The target is CbiX, a bacterial protein of cobalamin biosynthesis; the sequence used here may be a single domain of it. The site combines a largely hydrophobic helical surface with neighbouring loops, including a stretch at the end of the chain whose backbone is available for hydrogen bonding.

Target sequence: MAKLLFLGVHGSADPTNAAMPFIMANGAKQAGHEAQIVLANEAVDLLTGPVAENLVPFGWPPFKEILAETLAAKIPIHV

The binder is a nanobody, starting from this sequence: QVQLVESGGGLVQAGGSLRLSCAASGAFSSLLTMTWFRQAPGKEREFVAAVIGNGLFTTYLPSVKGRFTISRDNAKNTVYLQMSSLKPEDTAVYYCGGVELYIGTSEDFYNYWGQGTQVTVSS

All structures and binding effects described here are computed, not measured. Numbering runs sequentially along each chain and follows no antibody scheme.

At the start, the binder's CDR3 lies along target residues Lys74 to Val79, pairing its backbone with Ile77 and Val79. CDR2 covers the helical surface around target Glu53, Leu67 and Leu71, while CDR1 reaches target Leu47. Each round mutates the running best and is compared with it.

Round 1 changes the binder's leucine 32 to tyrosine, leucine 56 to arginine and threonine 58 to alanine. Leu32 rests on target Leu47, Leu56 rests on target Glu53, and Thr58 has no steady contact. Predicted affinity is lower. The variant cannot be placed reliably on the target, so no contacts explain the loss.

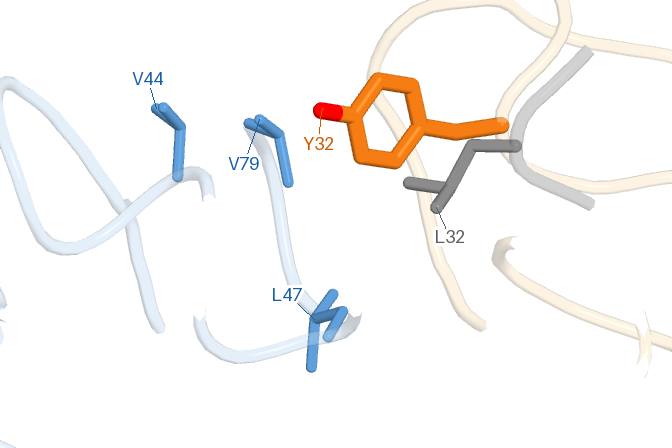
Leucine 32 to tyrosine beside target Val44, Leu47 and Val79, with the old side chain gray, the new one orange and target residues blue. These views use one predicted model apiece and draw its polar contacts as dashes; only those that persist from model to model count as bonds in the text.

Round 2 mutates leucine 32 to lysine, asparagine 54 to serine and leucine 101 to proline. Leu32 touches target Leu47, Asn54 grazes target Pro50, and Leu101 meets target Val79 through both packing and a backbone hydrogen bond. Computed binding goes down, with no dependable pose. Proline lacks a backbone NH and might disturb the pairing, though its effect is not isolated.

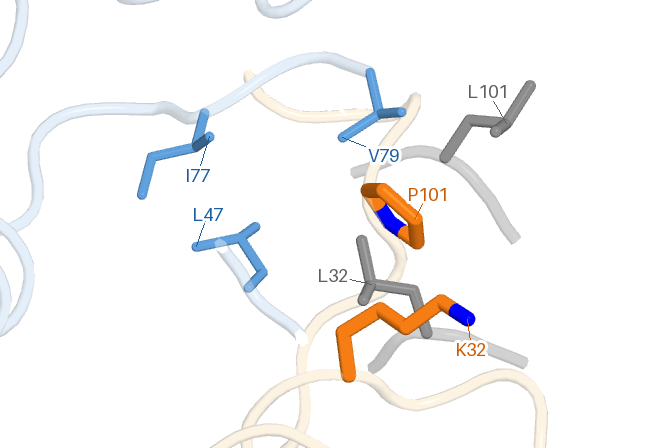
Leucine 101 to proline and leucine 32 to lysine, with target Leu47, Ile77 and Val79.

Round 3 combines asparagine 54 to phenylalanine, phenylalanine 57 to asparagine, tyrosine 102 to lysine and isoleucine 103 to arginine. On the target, Asn54 brushes Pro50, Phe57 covers Lys64, Leu67 and Leu71, Tyr102 meets His78, and Ile103 contacts Leu47 and Ile77. The set is computed to be unfavorable. Its pose is uncertain, but polar replacements at 57 and 103 plausibly suit those hydrophobic patches poorly.

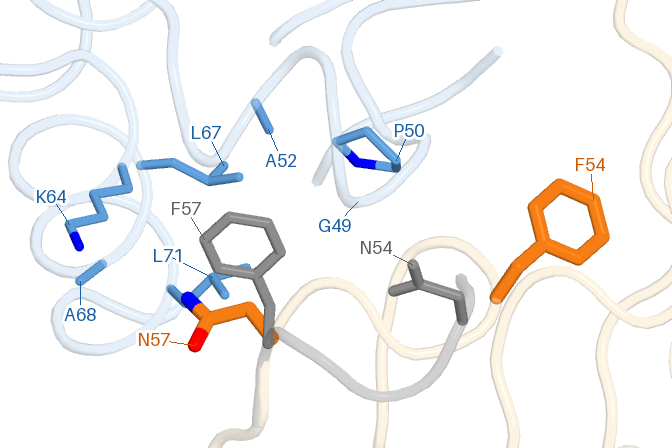
Phenylalanine 57 to asparagine and asparagine 54 to phenylalanine, overlaid on the earlier pose near target Pro50, Leu67 and Leu71.

Round 4 makes one mutation, phenylalanine 57 to leucine, replacing the ring that lies against target Lys64, Leu67 and Leu71. Predicted affinity is lower, and no trustworthy pose emerges. In this setting, the smaller side chain may cover the helix less well.

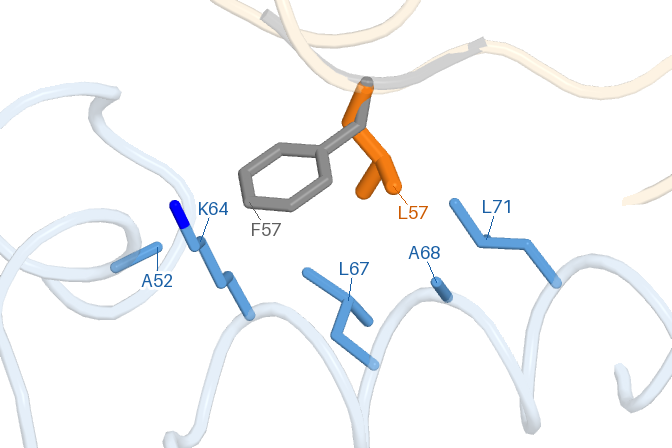
Phenylalanine 57 to leucine, overlaid on the earlier pose near target Lys64, Leu67 and Leu71.

Round 5 changes phenylalanine 57 to methionine at the same helical contact. Computed binding goes down, and the binder's placement is unresolved. Methionine is hydrophobic but flexible, which suggests that hydrophobicity alone is not enough here.

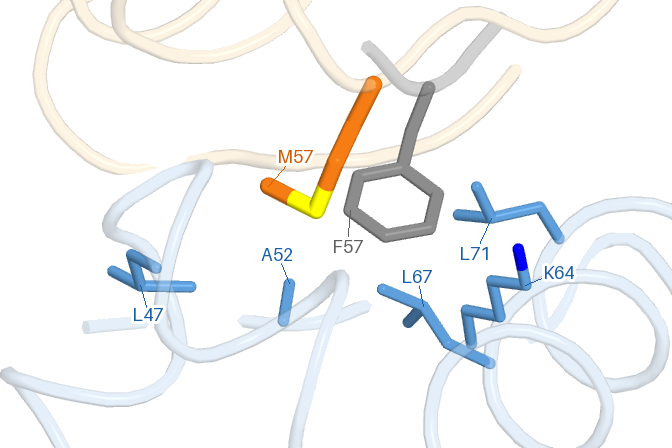
Phenylalanine 57 to methionine among target Leu47, Ala52, Lys64, Leu67 and Leu71.

Round 6 brings together leucine 32 to tyrosine, isoleucine 103 to valine and phenylalanine 109 to tryptophan. Leu32 and Ile103 share target Leu47, Ile103 also pairs with target Ile77, and Phe109 leans on target His78. The combination is computed to be unfavorable, with no reliable structure to show why. The starting design remains the running best.

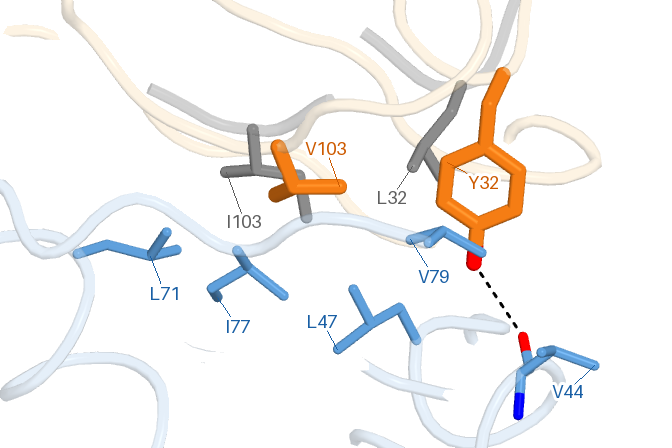
Isoleucine 103 to valine and leucine 32 to tyrosine, with target Leu47, Ile77 and Val79.

Round 7 mutates isoleucine 103 to valine, serine 106 to aspartate and phenylalanine 109 to tyrosine. Ile103 touches target Leu47 and Ile77, Ser106 has no steady partner, and Phe109 touches target His78. Predicted affinity is much higher, and all three mutations enter the running best.

Val103 keeps the packing and backbone bond with target Ile77 but no longer reaches Leu47. Tyr109 stays on target His78, and Asp106 makes no steady contact. These contacts do not explain so large a gain, and no single mutation can take the credit.

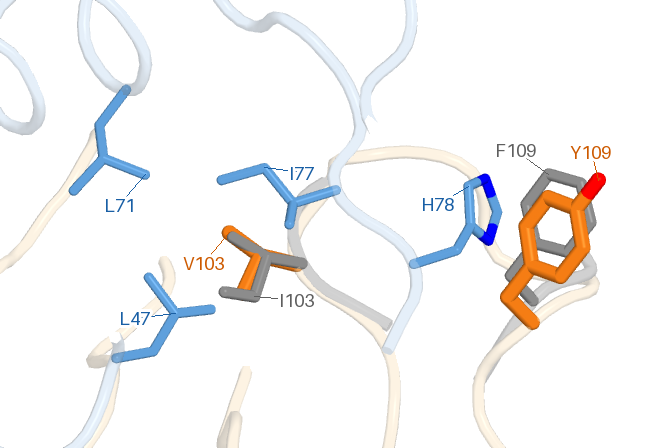
Isoleucine 103 to valine and phenylalanine 109 to tyrosine, with target Leu47, Ile77 and His78.

Round 8 changes leucine 56 to isoleucine, tyrosine 102 to serine and tyrosine 109 to proline. Leu56 lies against target Gly49 and Glu53, and both tyrosines contact target His78. Computed binding goes down sharply, leaving no credible pose. Removing both rings from around His78 is one possible cause, and proline may also distort CDR3.

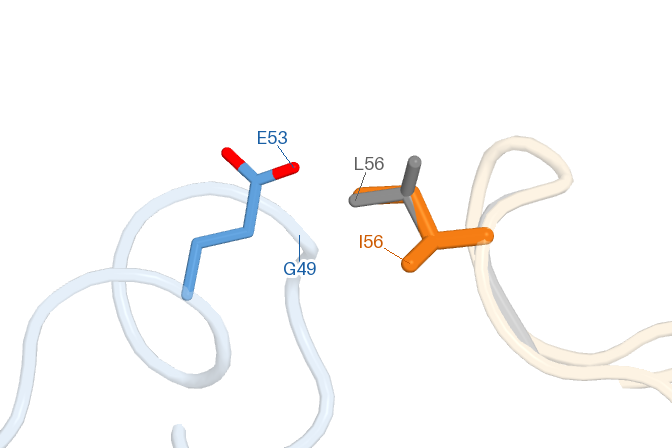
Leucine 56 to isoleucine, overlaid on the earlier pose beside target Gly49 and Glu53.

Round 9 combines leucine 32 to arginine, phenylalanine 57 to isoleucine, leucine 101 to asparagine and tyrosine 102 to threonine. On the target, Leu32 touches Leu47, Phe57 spans Ala52, Lys64, Leu67 and Leu71, Leu101 holds Val79, and Tyr102 meets His78. Predicted affinity is much lower.

Arg32 moves to target Val79, while Ile57 trades target Lys64 and Leu71 for Leu47 and Gly49. Asn101 keeps only the backbone bond, and Thr102 merely skims target Ile77 and His78. Binder Tyr109 gains target Pro76, but binder Leu56 loses target Glu53. Looser packing around His78 and the helices may contribute to the loss.

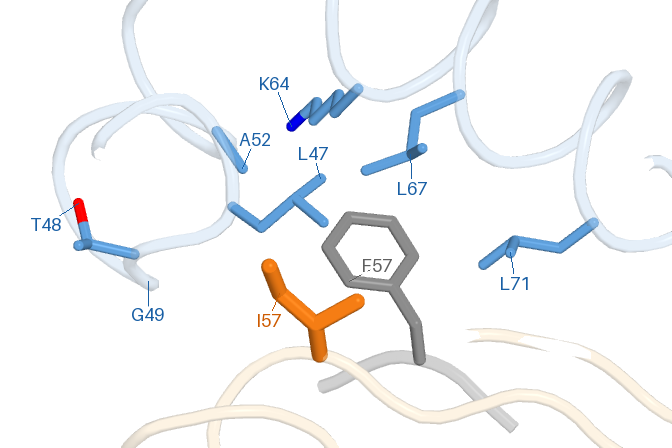
Phenylalanine 57 to isoleucine among target Leu47, Gly49, Ala52, Leu67 and Leu71.

Round 10 mutates leucine 32 to glycine, leucine 56 to valine and threonine 105 to valine. Their target partners are Leu47 for Leu32, Gly49 and Glu53 for Leu56, and Lys74 for Thr105. The set is computed to be strongly unfavorable. No pose is dependable, though trimming two leucines could remove useful packing.

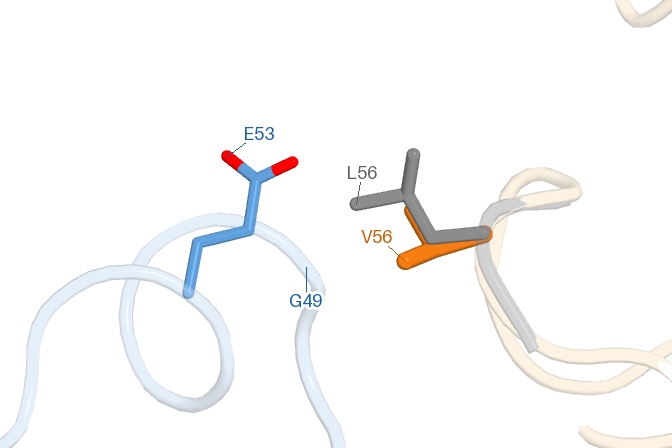
Leucine 56 to valine, overlaid on the earlier pose beside target Gly49 and Glu53.

Round 11 changes glycine 53 to alanine, phenylalanine 57 to tryptophan and tyrosine 102 to phenylalanine. Gly53 grazes target Leu47, Phe57 sits on the helical patch, and Tyr102 contacts target His78. Computed binding goes down steeply. Yet Trp57 keeps the same partners, Ala53 brushes target Leu47 and Thr48, and Phe102 touches target Pro76 as well as His78. The contacts leave the loss unexplained.

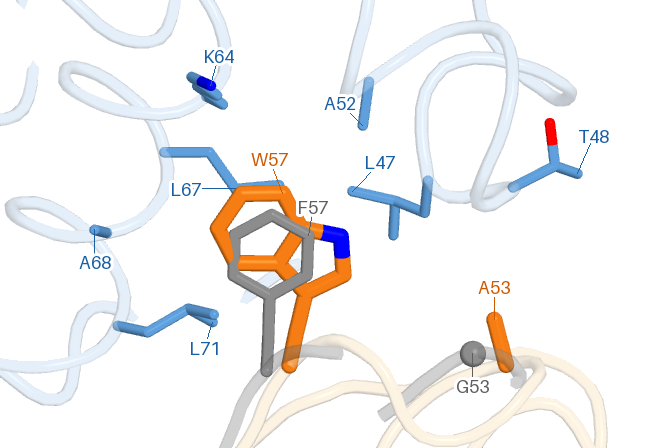
Phenylalanine 57 to tryptophan and glycine 53 to alanine, with target Leu47, Thr48, Leu67 and Leu71.

Round 12 introduces phenylalanine 57 to threonine, threonine 59 to aspartate and tyrosine 102 to glutamine. Phe57 covers the helical patch, Thr59 hydrogen-bonds to target Lys74, and Tyr102 rests on target His78. Predicted affinity is far lower, and the binding geometry is uncertain. Any attraction between aspartate and Lys74 may be outweighed by the loss of two aromatic contacts.

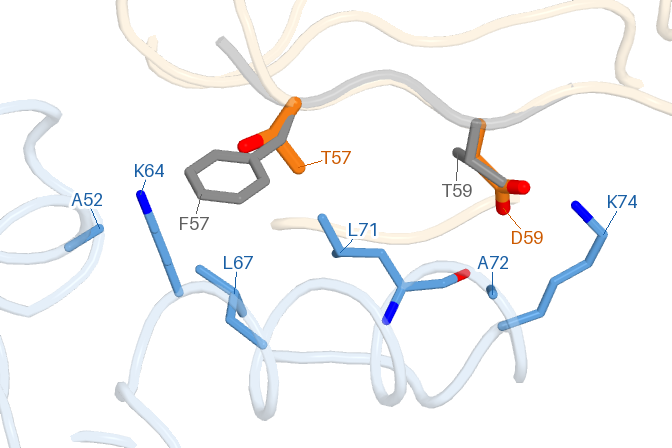
Phenylalanine 57 to threonine and threonine 59 to aspartate, overlaid on the earlier pose near target Leu67, Leu71 and Lys74.

Round 13 changes only valine 103 to phenylalanine. Val103 nestles against target Ile77 and bonds to its backbone. The mutation is computed to be highly unfavorable, with no reliable pose. A ring is probably too bulky where the two backbones come so close.

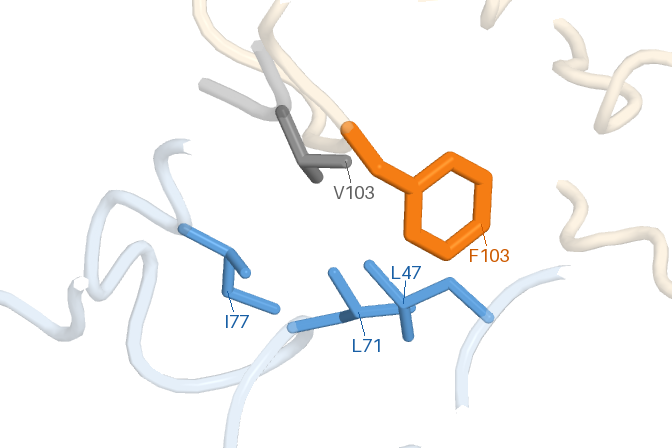
Valine 103 to phenylalanine beside target Leu47, Leu71 and Ile77.

Round 14 mutates leucine 32 to tryptophan, at the CDR1 contact with target Leu47. Computed binding goes down a long way, and the variant finds no convincing placement. The indole may be too large, a reading consistent with both earlier variants carrying tyrosine here.

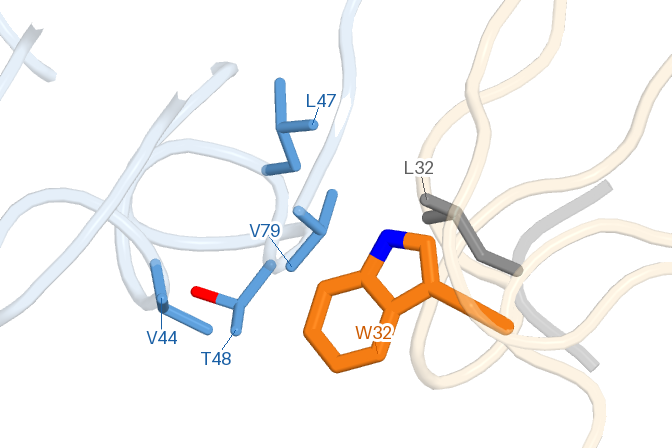
Leucine 32 to tryptophan beside target Val44, Leu47, Thr48 and Val79.

Round 15 mutates glycine 104 to threonine, at a CDR3 position with no steady target contact. Predicted affinity is higher, and Thr104 joins the running best.

The new side chain sits against target Pro76, and the pose shifts. Binder Leu32 moves from target Leu47 to Val79, binder Leu101 gains target His78, and binder Tyr102 gains target Pro76. In CDR2, Ile52 loses target Leu71 and Leu56 loses target Glu53. The gain belongs to this one mutation, although it could arise from the added packing, a less flexible loop or the altered pose.

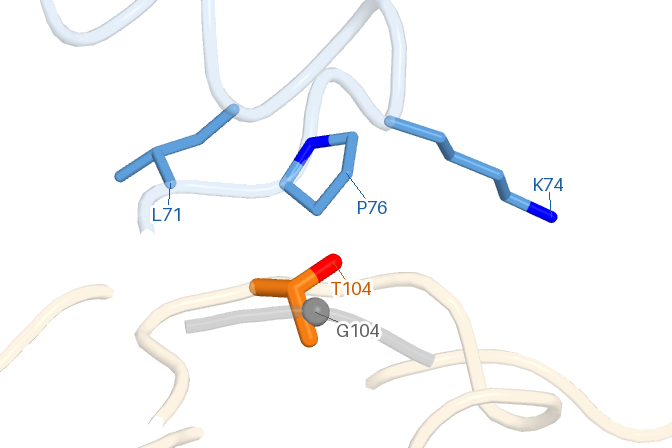
Glycine 104 to threonine beside target Leu71, Lys74 and Pro76.

Round 16 combines leucine 32 to arginine, phenylalanine 57 to leucine, leucine 101 to asparagine and tyrosine 102 to threonine. On the target, Leu32 now touches Val79, and Phe57 contacts Leu47, Ala52 and Leu67. Leu101 rests on target His78 and bonds to the Val79 backbone, while Tyr102 spans target Pro76 and His78. Computed binding goes up, and all four mutations are kept.

Arg32 stays on target Val79, Leu57 touches target Leu47 and Ala52, and Asn101 preserves the backbone bond. Thr102 retains both partners and adds a hydrogen bond to target His78, against which binder Tyr109 also gains packing. Three of these mutations appear in the unfavorable round 9, and Leu57 alone lowers predicted affinity in round 4. The shift accompanying Thr104 may let them fit, but round 9 also differs at position 57, so the cause is not isolated.

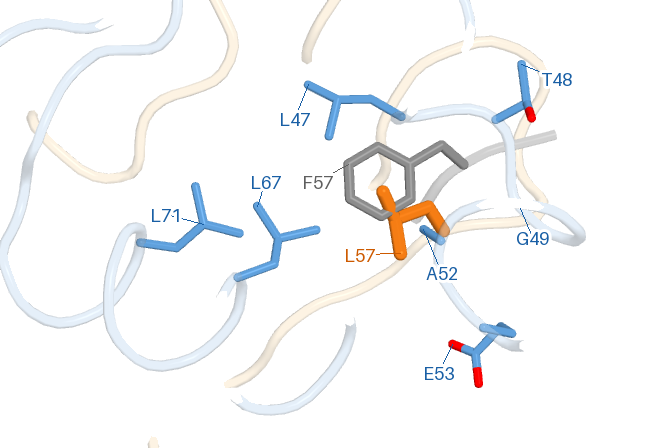
Phenylalanine 57 to leucine among target Leu47, Ala52, Leu67 and Leu71.

The round 16 design is the best overall, with a confidently modelled interface and much higher predicted affinity than the start. It carries Val103, Asp106 and Tyr109 from round 7, Thr104 from round 15, and Arg32, Leu57, Asn101 and Thr102 from round 16.

Final sequence: QVQLVESGGGLVQAGGSLRLSCAASGAFSSLRTMTWFRQAPGKEREFVAAVIGNGLLTTYLPSVKGRFTISRDNAKNTVYLQMSSLKPEDTAVYYCGGVENTVTTDEDYYNYWGQGTQVTVSS

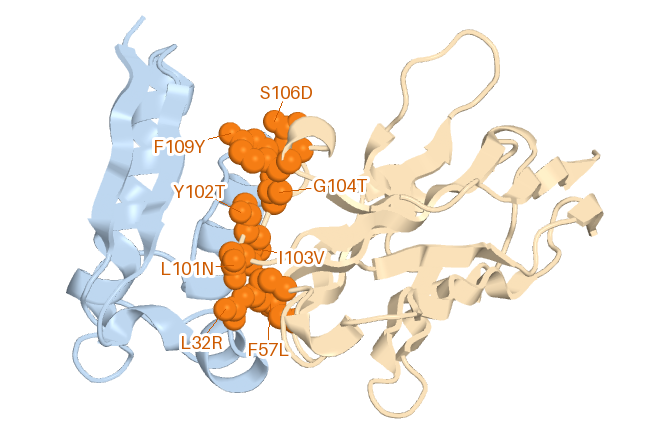
The final complex, with the target pale blue, the binder pale orange and side chains that differ from the start as orange spheres.

The predictions favor a binder whose CDR3 carries the interface, with backbone hydrogen bonds from position 101 to target Val79 and from position 103 to target Ile77. Around that pairing they favor compact side chains: valine at 103 against target Leu47 and Ile77, threonine at 104 on target Pro76 and, in that setting, threonine at 102 bonding to target His78. Further along the best design's loop, Thr105 bonds to the backbone of target Leu71 and Asp106 lies against target Lys74. Tyrosine at 109 supplies a ring for target Pro76 and His78, plus a hydrogen bond to target Gln36.

Outside CDR3, the predictions favor a hydrophobic residue at 57 matched to the pose: phenylalanine at first, and leucine against target Leu47 and Ala52 in the final combination. Binder Thr59 covers target Leu71, and position 32 accommodates leucine or, in the final combination, arginine against target Val79. The predictions argue against large aromatics at 32 and 103 and, less firmly because those mutations come in groups, against polar residues at 57 and proline at 101 or 109.